A tryptophan on a strand of the ribosomal silencing factor RsfS, from Gammaproteobacteria, marks this binding site: a phenylalanine and two prolines of the starting design gather against it. That design is a three-helix minibinder of 76 residues. All structures and binding outcomes here are computed predictions, not measurements.

Target: MTTDQLLQIVLLALDDGKGKDIKVIDVRKKTGIADFMVIASGTSERHVRSLADHVIEEAKNNEVQPLGVEGQGGGEWVLVDLGDVIVHVMKPQTREFYQLEKFWQADYSPLYAVAGAAR

Starting binder: PEEILETVEKMLEPFNGFPKGPARRLMRRLKEVTEEMLRELRRRGSGSREDRELDEAYREAIELFERMIKQIEARQ

Folding the sequences together gives this model.
Amino acid sequence: MTTDQLLQIVLLALDDGKGKDIKVIDVRKKTGIADFMVIASGTSERHVRSLADHVIEEAKNNEVQPLGVEGQGGGEWVLVDLGDVIVHVMKPQTREFYQLEKFWQADYSPLYAVAGAAR
Amino acid sequence: PEEILETVEKMLEPFNGFPKGPARRLMRRLKEVTEEMLRELRRRGSGSREDRELDEAYREAIELFERMIKQIEARQ
């Protein structure tokens, strides 16, 4: 399965669950931890958990096991780690508070000086 | 090499405010990437002074990530 196929599975799962303000951030050249960060909002703690559960279910249905899931017991921020794609499902207020979208767009290139030479 | 540690310190600043779960997951991924950079350096390096300084900077960054992960794990 390609990263683009995984990204599409995630986006369809979020859209099907009526996730709000879905954003895709290409982080391949920004940080080495993933290829994409996907951020979506749920309207309530229950909706946030439901969206995250749906993403997990669809990934598993496509033979992708999550490497980890964080915050599932809450409902403010659930992180689903799918390897090449990391999914963040958050309430709108929490999303605004942490400004996660801005954080991952910063320049961390000094940390990856060796990798830059390799690619 | 001093830029690596400065970059790591800047990168870690927002994590003080993140919830335990997301902070831990993201920090472990950052540590893993830094460990890969060190392995690449050791595979391709010439043993020059610059390479030894980079090696030390990456090791120090990894130790910082490890300390931060322990602190995150200790959060209530």

Each trial is compared with the parent, the best design so far.

## Trial 1

Problem: What does Pro22→Ile/Met37→Phe do in the binder's second helix?

Solution: Predicted binding is about the same, and the parent stays. Ile22 keeps proline's contact with target Trp77 and adds Leu79. Phe37 still meets target Tyr112 but trades Ala115 for Val114.

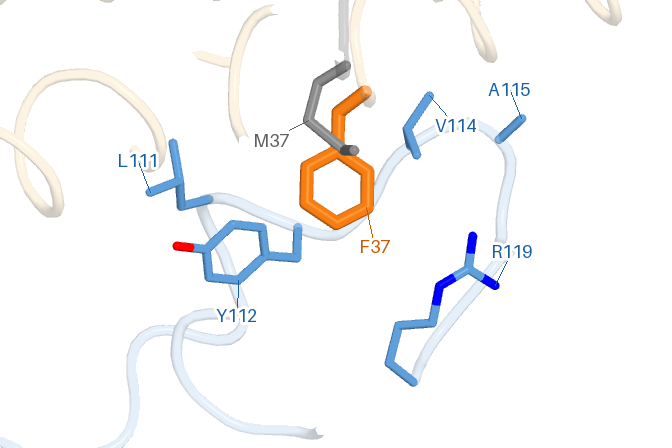
Met37→Phe, with the old side chain gray, the new one orange, and target residues including Tyr112, Val114 and Ala115 blue. Only one of the repeated predictions is pictured each time, with dashes for its possible hydrogen bonds; only those that persist from model to model count as bonds in the text.

## Trial 2

Problem: How does the binder fare with Phe15→Leu/Arg25→Thr?

Solution: It is about as likely to bind, by the model, so neither is kept. Leu15, in the first helix, still lies against target Phe103. Thr25, in the second, gives up salt bridges to target Glu70 and Asp81 but hydrogen-bonds to Glu70, suggesting that positive charge is dispensable here.

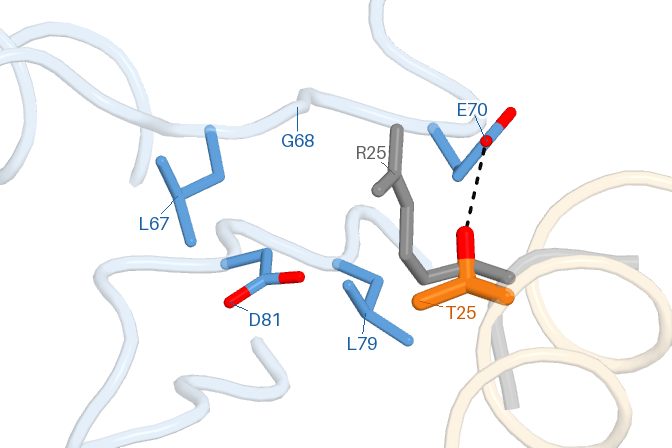
Arg25→Thr beside target Glu70, Leu79 and Asp81.

## Trial 3

Problem: Does Ile4→Leu, early in the binder's first helix, matter?

Solution: The prediction hardly moves, and Ile4 stays. Both of these similarly sized hydrophobic side chains rest on target Leu111.

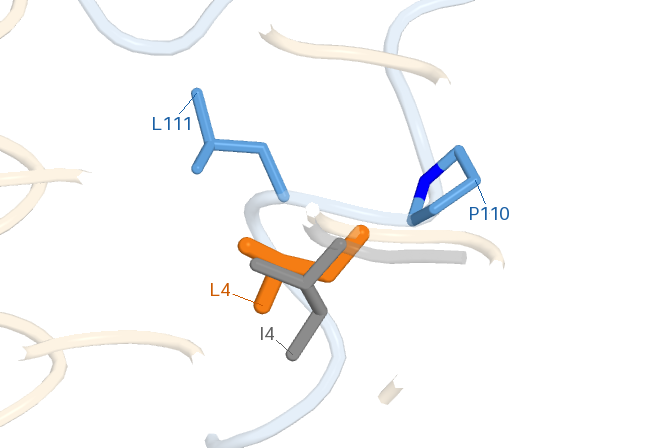
Ile4→Leu near target Pro110 and Leu111.

## Trial 4

Problem: What follows from Gly21→Tyr/Tyr58→Ile in the binder's second and third helices?

Solution: Modelled binding holds level, and the parent remains. Position 21 only grazes target Glu70 either way. Ile58 loses tyrosine's hydrogen bond to the target's Leu111 backbone and most of its packing. New contacts elsewhere, including binder Val8 against target Leu111, may compensate.

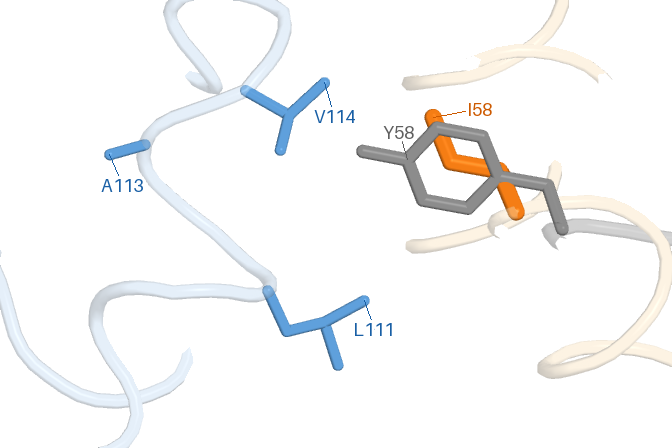
Tyr58→Ile with target Leu111, Ala113 and Val114.

## Trial 5

Problem: How does the binder respond to Glu3→Leu/Tyr58→Trp?

Solution: No real change in binding is predicted, and both are set aside. Leu3 touches target Pro110, as glutamate does. Trp58 preserves the hydrogen bond to the target's Leu111 backbone, although both it and binder Leu41 lose their packing against target Val114.

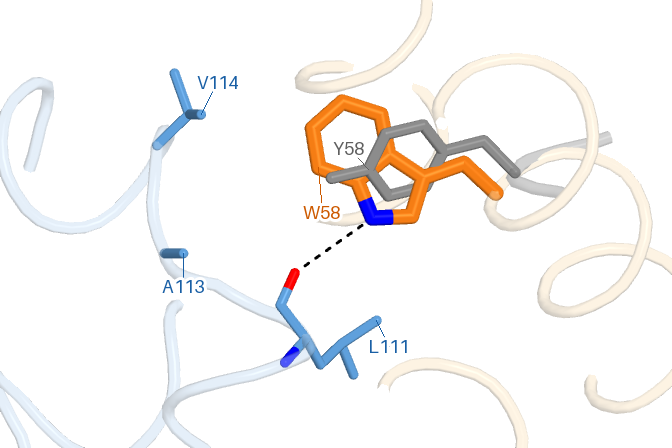
Tyr58→Trp near target Leu111 and Val114.

## Trial 6

Problem: What happens with Arg29→Tyr, midway along the binder's second helix?

Solution: The substitution is predicted to weaken binding greatly and is dropped. Arg29 forms a salt bridge with target Asp81 and hydrogen-bonds to the backbone of Ile33 and Gly83. Neutral tyrosine probably cannot replace that network, though the variant cannot be placed reliably enough to read its contacts.

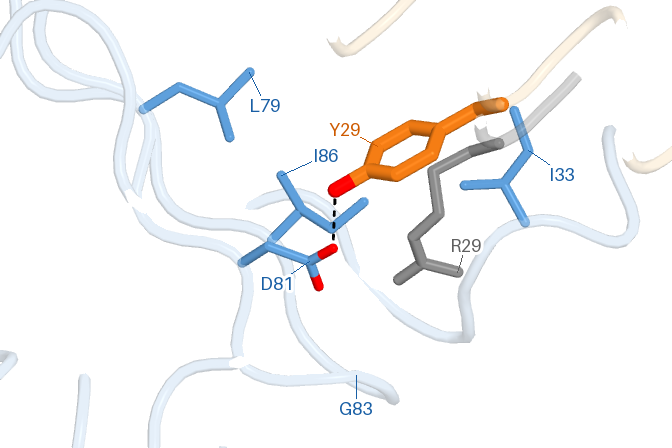
Arg29→Tyr with target Ile33, Asp81 and Gly83.

## Trial 7

Problem: What is the effect of Arg24→Tyr/Leu41→Glu on the same helix?

Solution: By the model, this design is far less likely to bind, and the parent stands. The variant's placement is uncertain. In the parent, Arg24 pairs with target Glu70 and Leu41 touches target Val114. Both contacts vanish harmlessly in trial 4, so their loss alone does not explain the result, and neither substitution can be singled out.

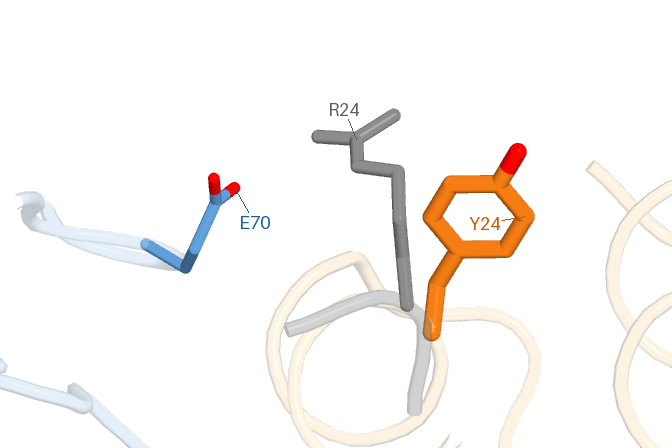
Arg24→Tyr beside target Glu70.

## Trial 8

Problem: Does Pro22→Val/Val33→Asn change the binder's prospects?

Solution: Expected binding stays much the same, and neither is adopted. Val22 reaches target Leu79 as well as Trp77. Polar Asn33 keeps target Gly32 but loses Ile33 and Tyr112, hinting that valine's wider packing is optional.

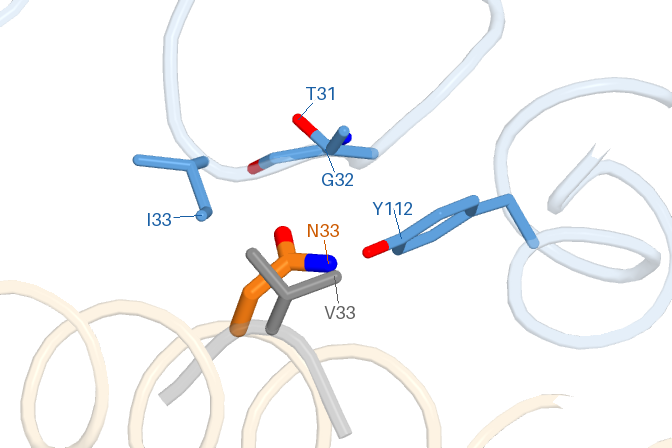
Val33→Asn near target Gly32, Ile33 and Tyr112.

## Trial 9

Problem: What comes of Arg25→Tyr/Glu36→Arg in the binder's second helix?

Solution: The pair is predicted to improve binding and enters the parent. Tyr25 lies across target Gly68, Glu70, Leu79 and Asp81, replacing arginine's salt bridges with a hydrogen bond to Asp81. A flat ring with a polar tip plausibly suits these strands. Position 36 has no consistent contact before or after, but the credit cannot be divided.

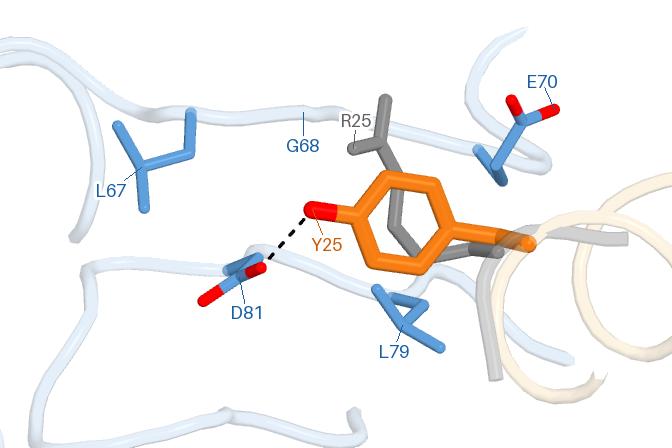
Arg25→Tyr with target Gly68, Glu70, Leu79 and Asp81.

## Trial 10

Problem: How does Tyr58→Met/Phe65→Ile play out in the binder's third helix?

Solution: It is predicted to impair binding and is discarded. Met58 loses the hydrogen bond and packing at target Leu111 and only brushes Val114, while Ile65 loses phenylalanine's faint touch on Leu111. Ile58 gives up similar contacts without penalty in trial 4, so the cost may come from removing both rings together.

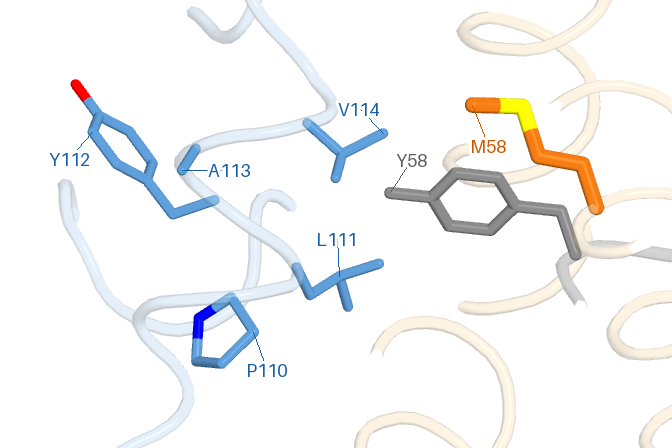
Tyr58→Met beside target residues Pro110 to Val114.

## Trial 11

Problem: What does Pro19→Val do in the loop after the binder's first helix?

Solution: Binding becomes less likely, by the model, so Pro19 stays. Valine meets the same target residues, Trp77 and Tyr98, leaving no obvious explanation in the contacts. Proline's rigid ring may help hold the loop in shape.

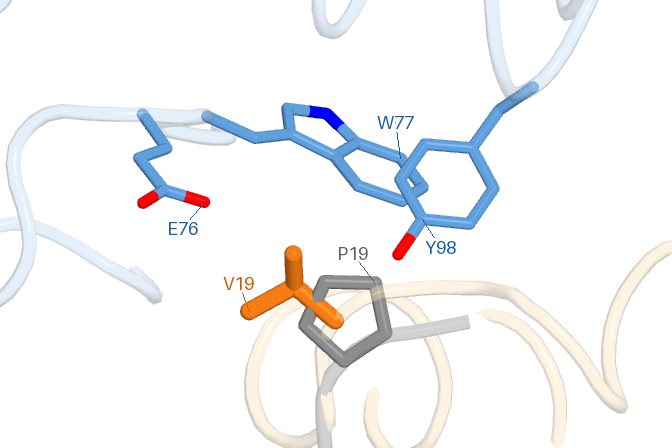
Pro19→Val near target Trp77 and Tyr98.

## Trial 12

Problem: Where does Pro19→Tyr/Arg29→Glu leave the binder?

Solution: The pair is predicted to weaken binding severely and is rejected. No dependable arrangement of the complex emerges. Glu29 would put a negative charge where arginine pairs with target Asp81, making repulsion plausible. Replacing the proline that sits against target Trp77 and Tyr98 may also contribute.

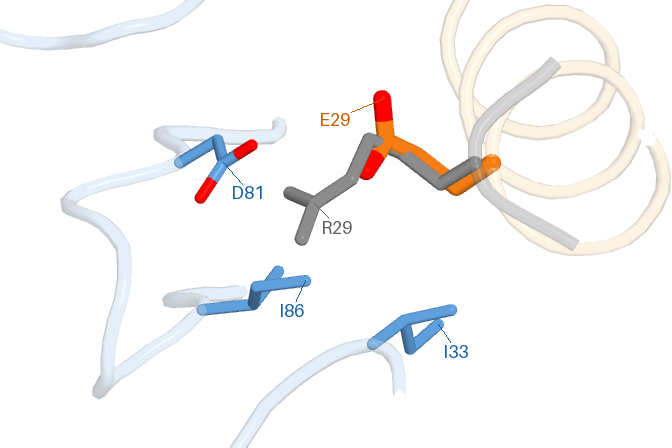
Arg29→Glu with target Ile33, Asp81 and Ile86.

## Trial 13

Problem: How does a binder carrying Phe15→Trp/Arg44→Val compare?

Solution: The model rates it less likely to bind, and the parent is retained. Trp15 still contacts target Phe103, while Val44, in the second helix, loses arginine's hydrogen bond to the target's Ala115 backbone. Either that loss or tryptophan's bulk could be responsible.

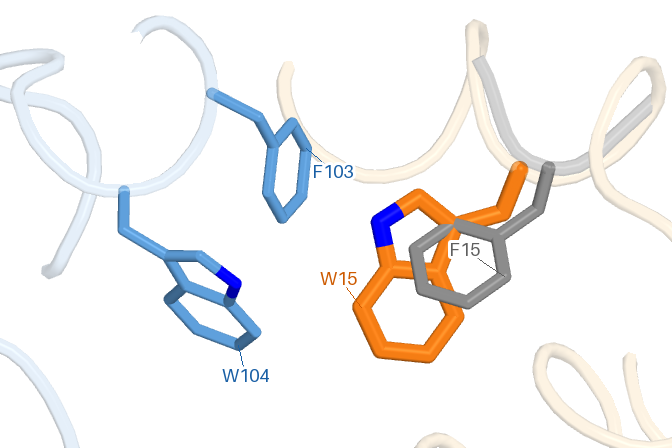
Phe15→Trp beside target Phe103 and Trp104.

## Trial 14

Problem: What results from Gly17→Lys at the end of the binder's first helix?

Solution: Lysine is predicted to strengthen binding and is carried forward. Glycine's backbone hydrogen bond to target Tyr98 gives way to a glancing contact, so the contacts do not account for the gain. Lysine favors helices more than glycine does and may steady this segment.

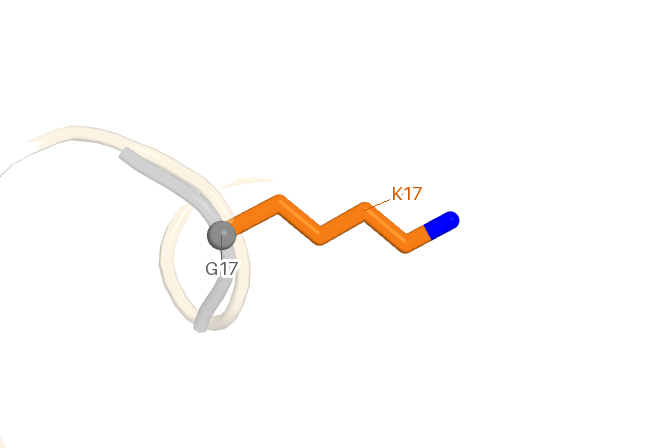
Gly17→Lys, with no target residue near enough to be drawn.

## Trial 15

Problem: What does the model make of Pro19→Trp/Arg36→Asp in the binder?

Solution: These substitutions are predicted to impair binding sharply, and neither is kept. Trp19 loses target Trp77 and scarcely reaches Tyr98. In the current parent, Arg36 hydrogen-bonds to the target's Ala118 backbone and lies against Arg119, whereas the shorter Asp36 does neither. Both losses may matter.

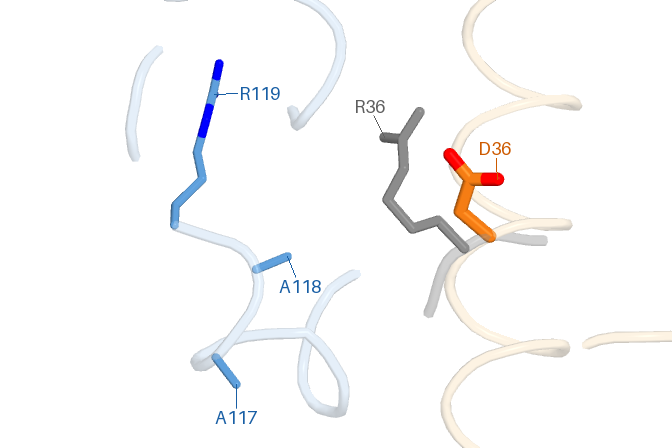
Arg36→Asp near target Ala117, Ala118 and Arg119.

## Trial 16

Problem: What is the outcome of Val33→Ala/Met37→Gln in the binder's second helix?

Solution: The design is more likely to bind, by the model, and becomes the parent. Ala33 retains only target Gly32. Gln37 keeps methionine's contact with target Tyr112 and adds hydrogen bonds to the backbone of Val114, Ala115 and Gly116. Its amide can both donate and accept such bonds, which plausibly suits this loop, though neither substitution is tested alone.

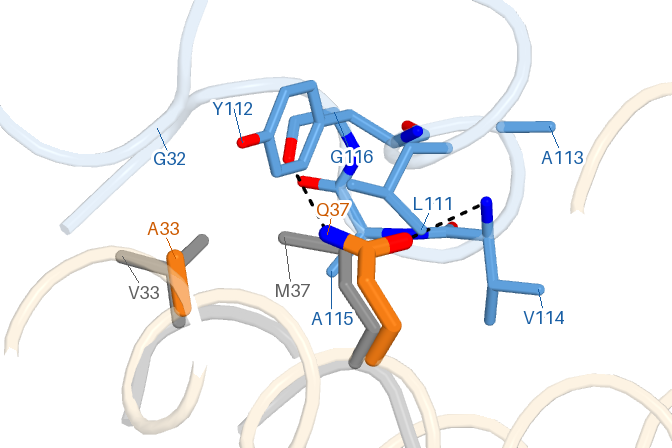
Val33→Ala/Met37→Gln with target Gly32, Tyr112, Val114, Ala115 and Gly116.

## The resulting design

The best design comes from trial 16 and carries Gly17→Lys/Arg25→Tyr/Val33→Ala/Glu36→Arg/Met37→Gln. By the model, it is far more likely to bind than the starting binder, and its interface is predicted with confidence.

Final binder: PEEILETVEKMLEPFNKFPKGPARYLMRRLKEATERQLRELRRRGSGSREDRELDEAYREAIELFERMIKQIEARQ

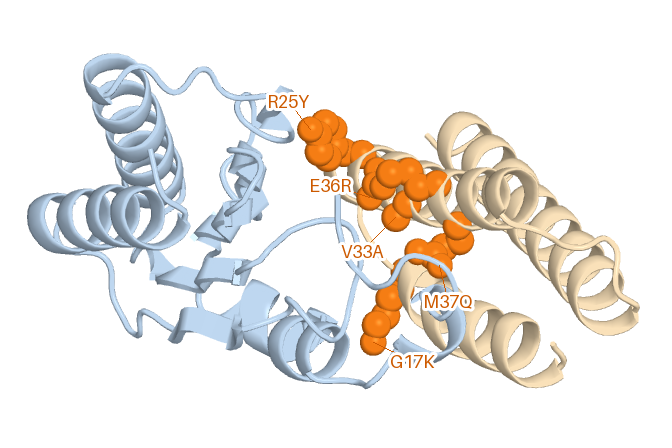
The whole final complex, with the target pale blue, the binder pale orange and side chains that differ from the start as orange spheres.

## What this target wants

Around target Asp81, the predictions favor arginine at binder position 29 for a salt bridge and tyrosine at 25 for packing and a hydrogen bond. Near the target's C-terminal loop, they favor long polar side chains, namely binder Gln37, Arg36 and Arg44, accompanied by a small Ala33. Apart from Arg29, these preferences rest on paired substitutions.

Hydrophobic packing carries most of the remaining modelled interface. Binder Phe18, Pro19 and Pro22 cover target Trp77, binder Pro14 and Phe15 meet target Phe103, and binder Ile4, Met11 and Tyr58 surround target Leu111. Leucine is tolerated at binder positions 4 and 15, as are valine and isoleucine at 22, while lysine is preferred to glycine at 17.

The predictions argue against replacing binder Arg29 or Pro19, and against the combinations Arg24→Tyr/Leu41→Glu, Tyr58→Met/Phe65→Ile and Phe15→Trp/Arg44→Val.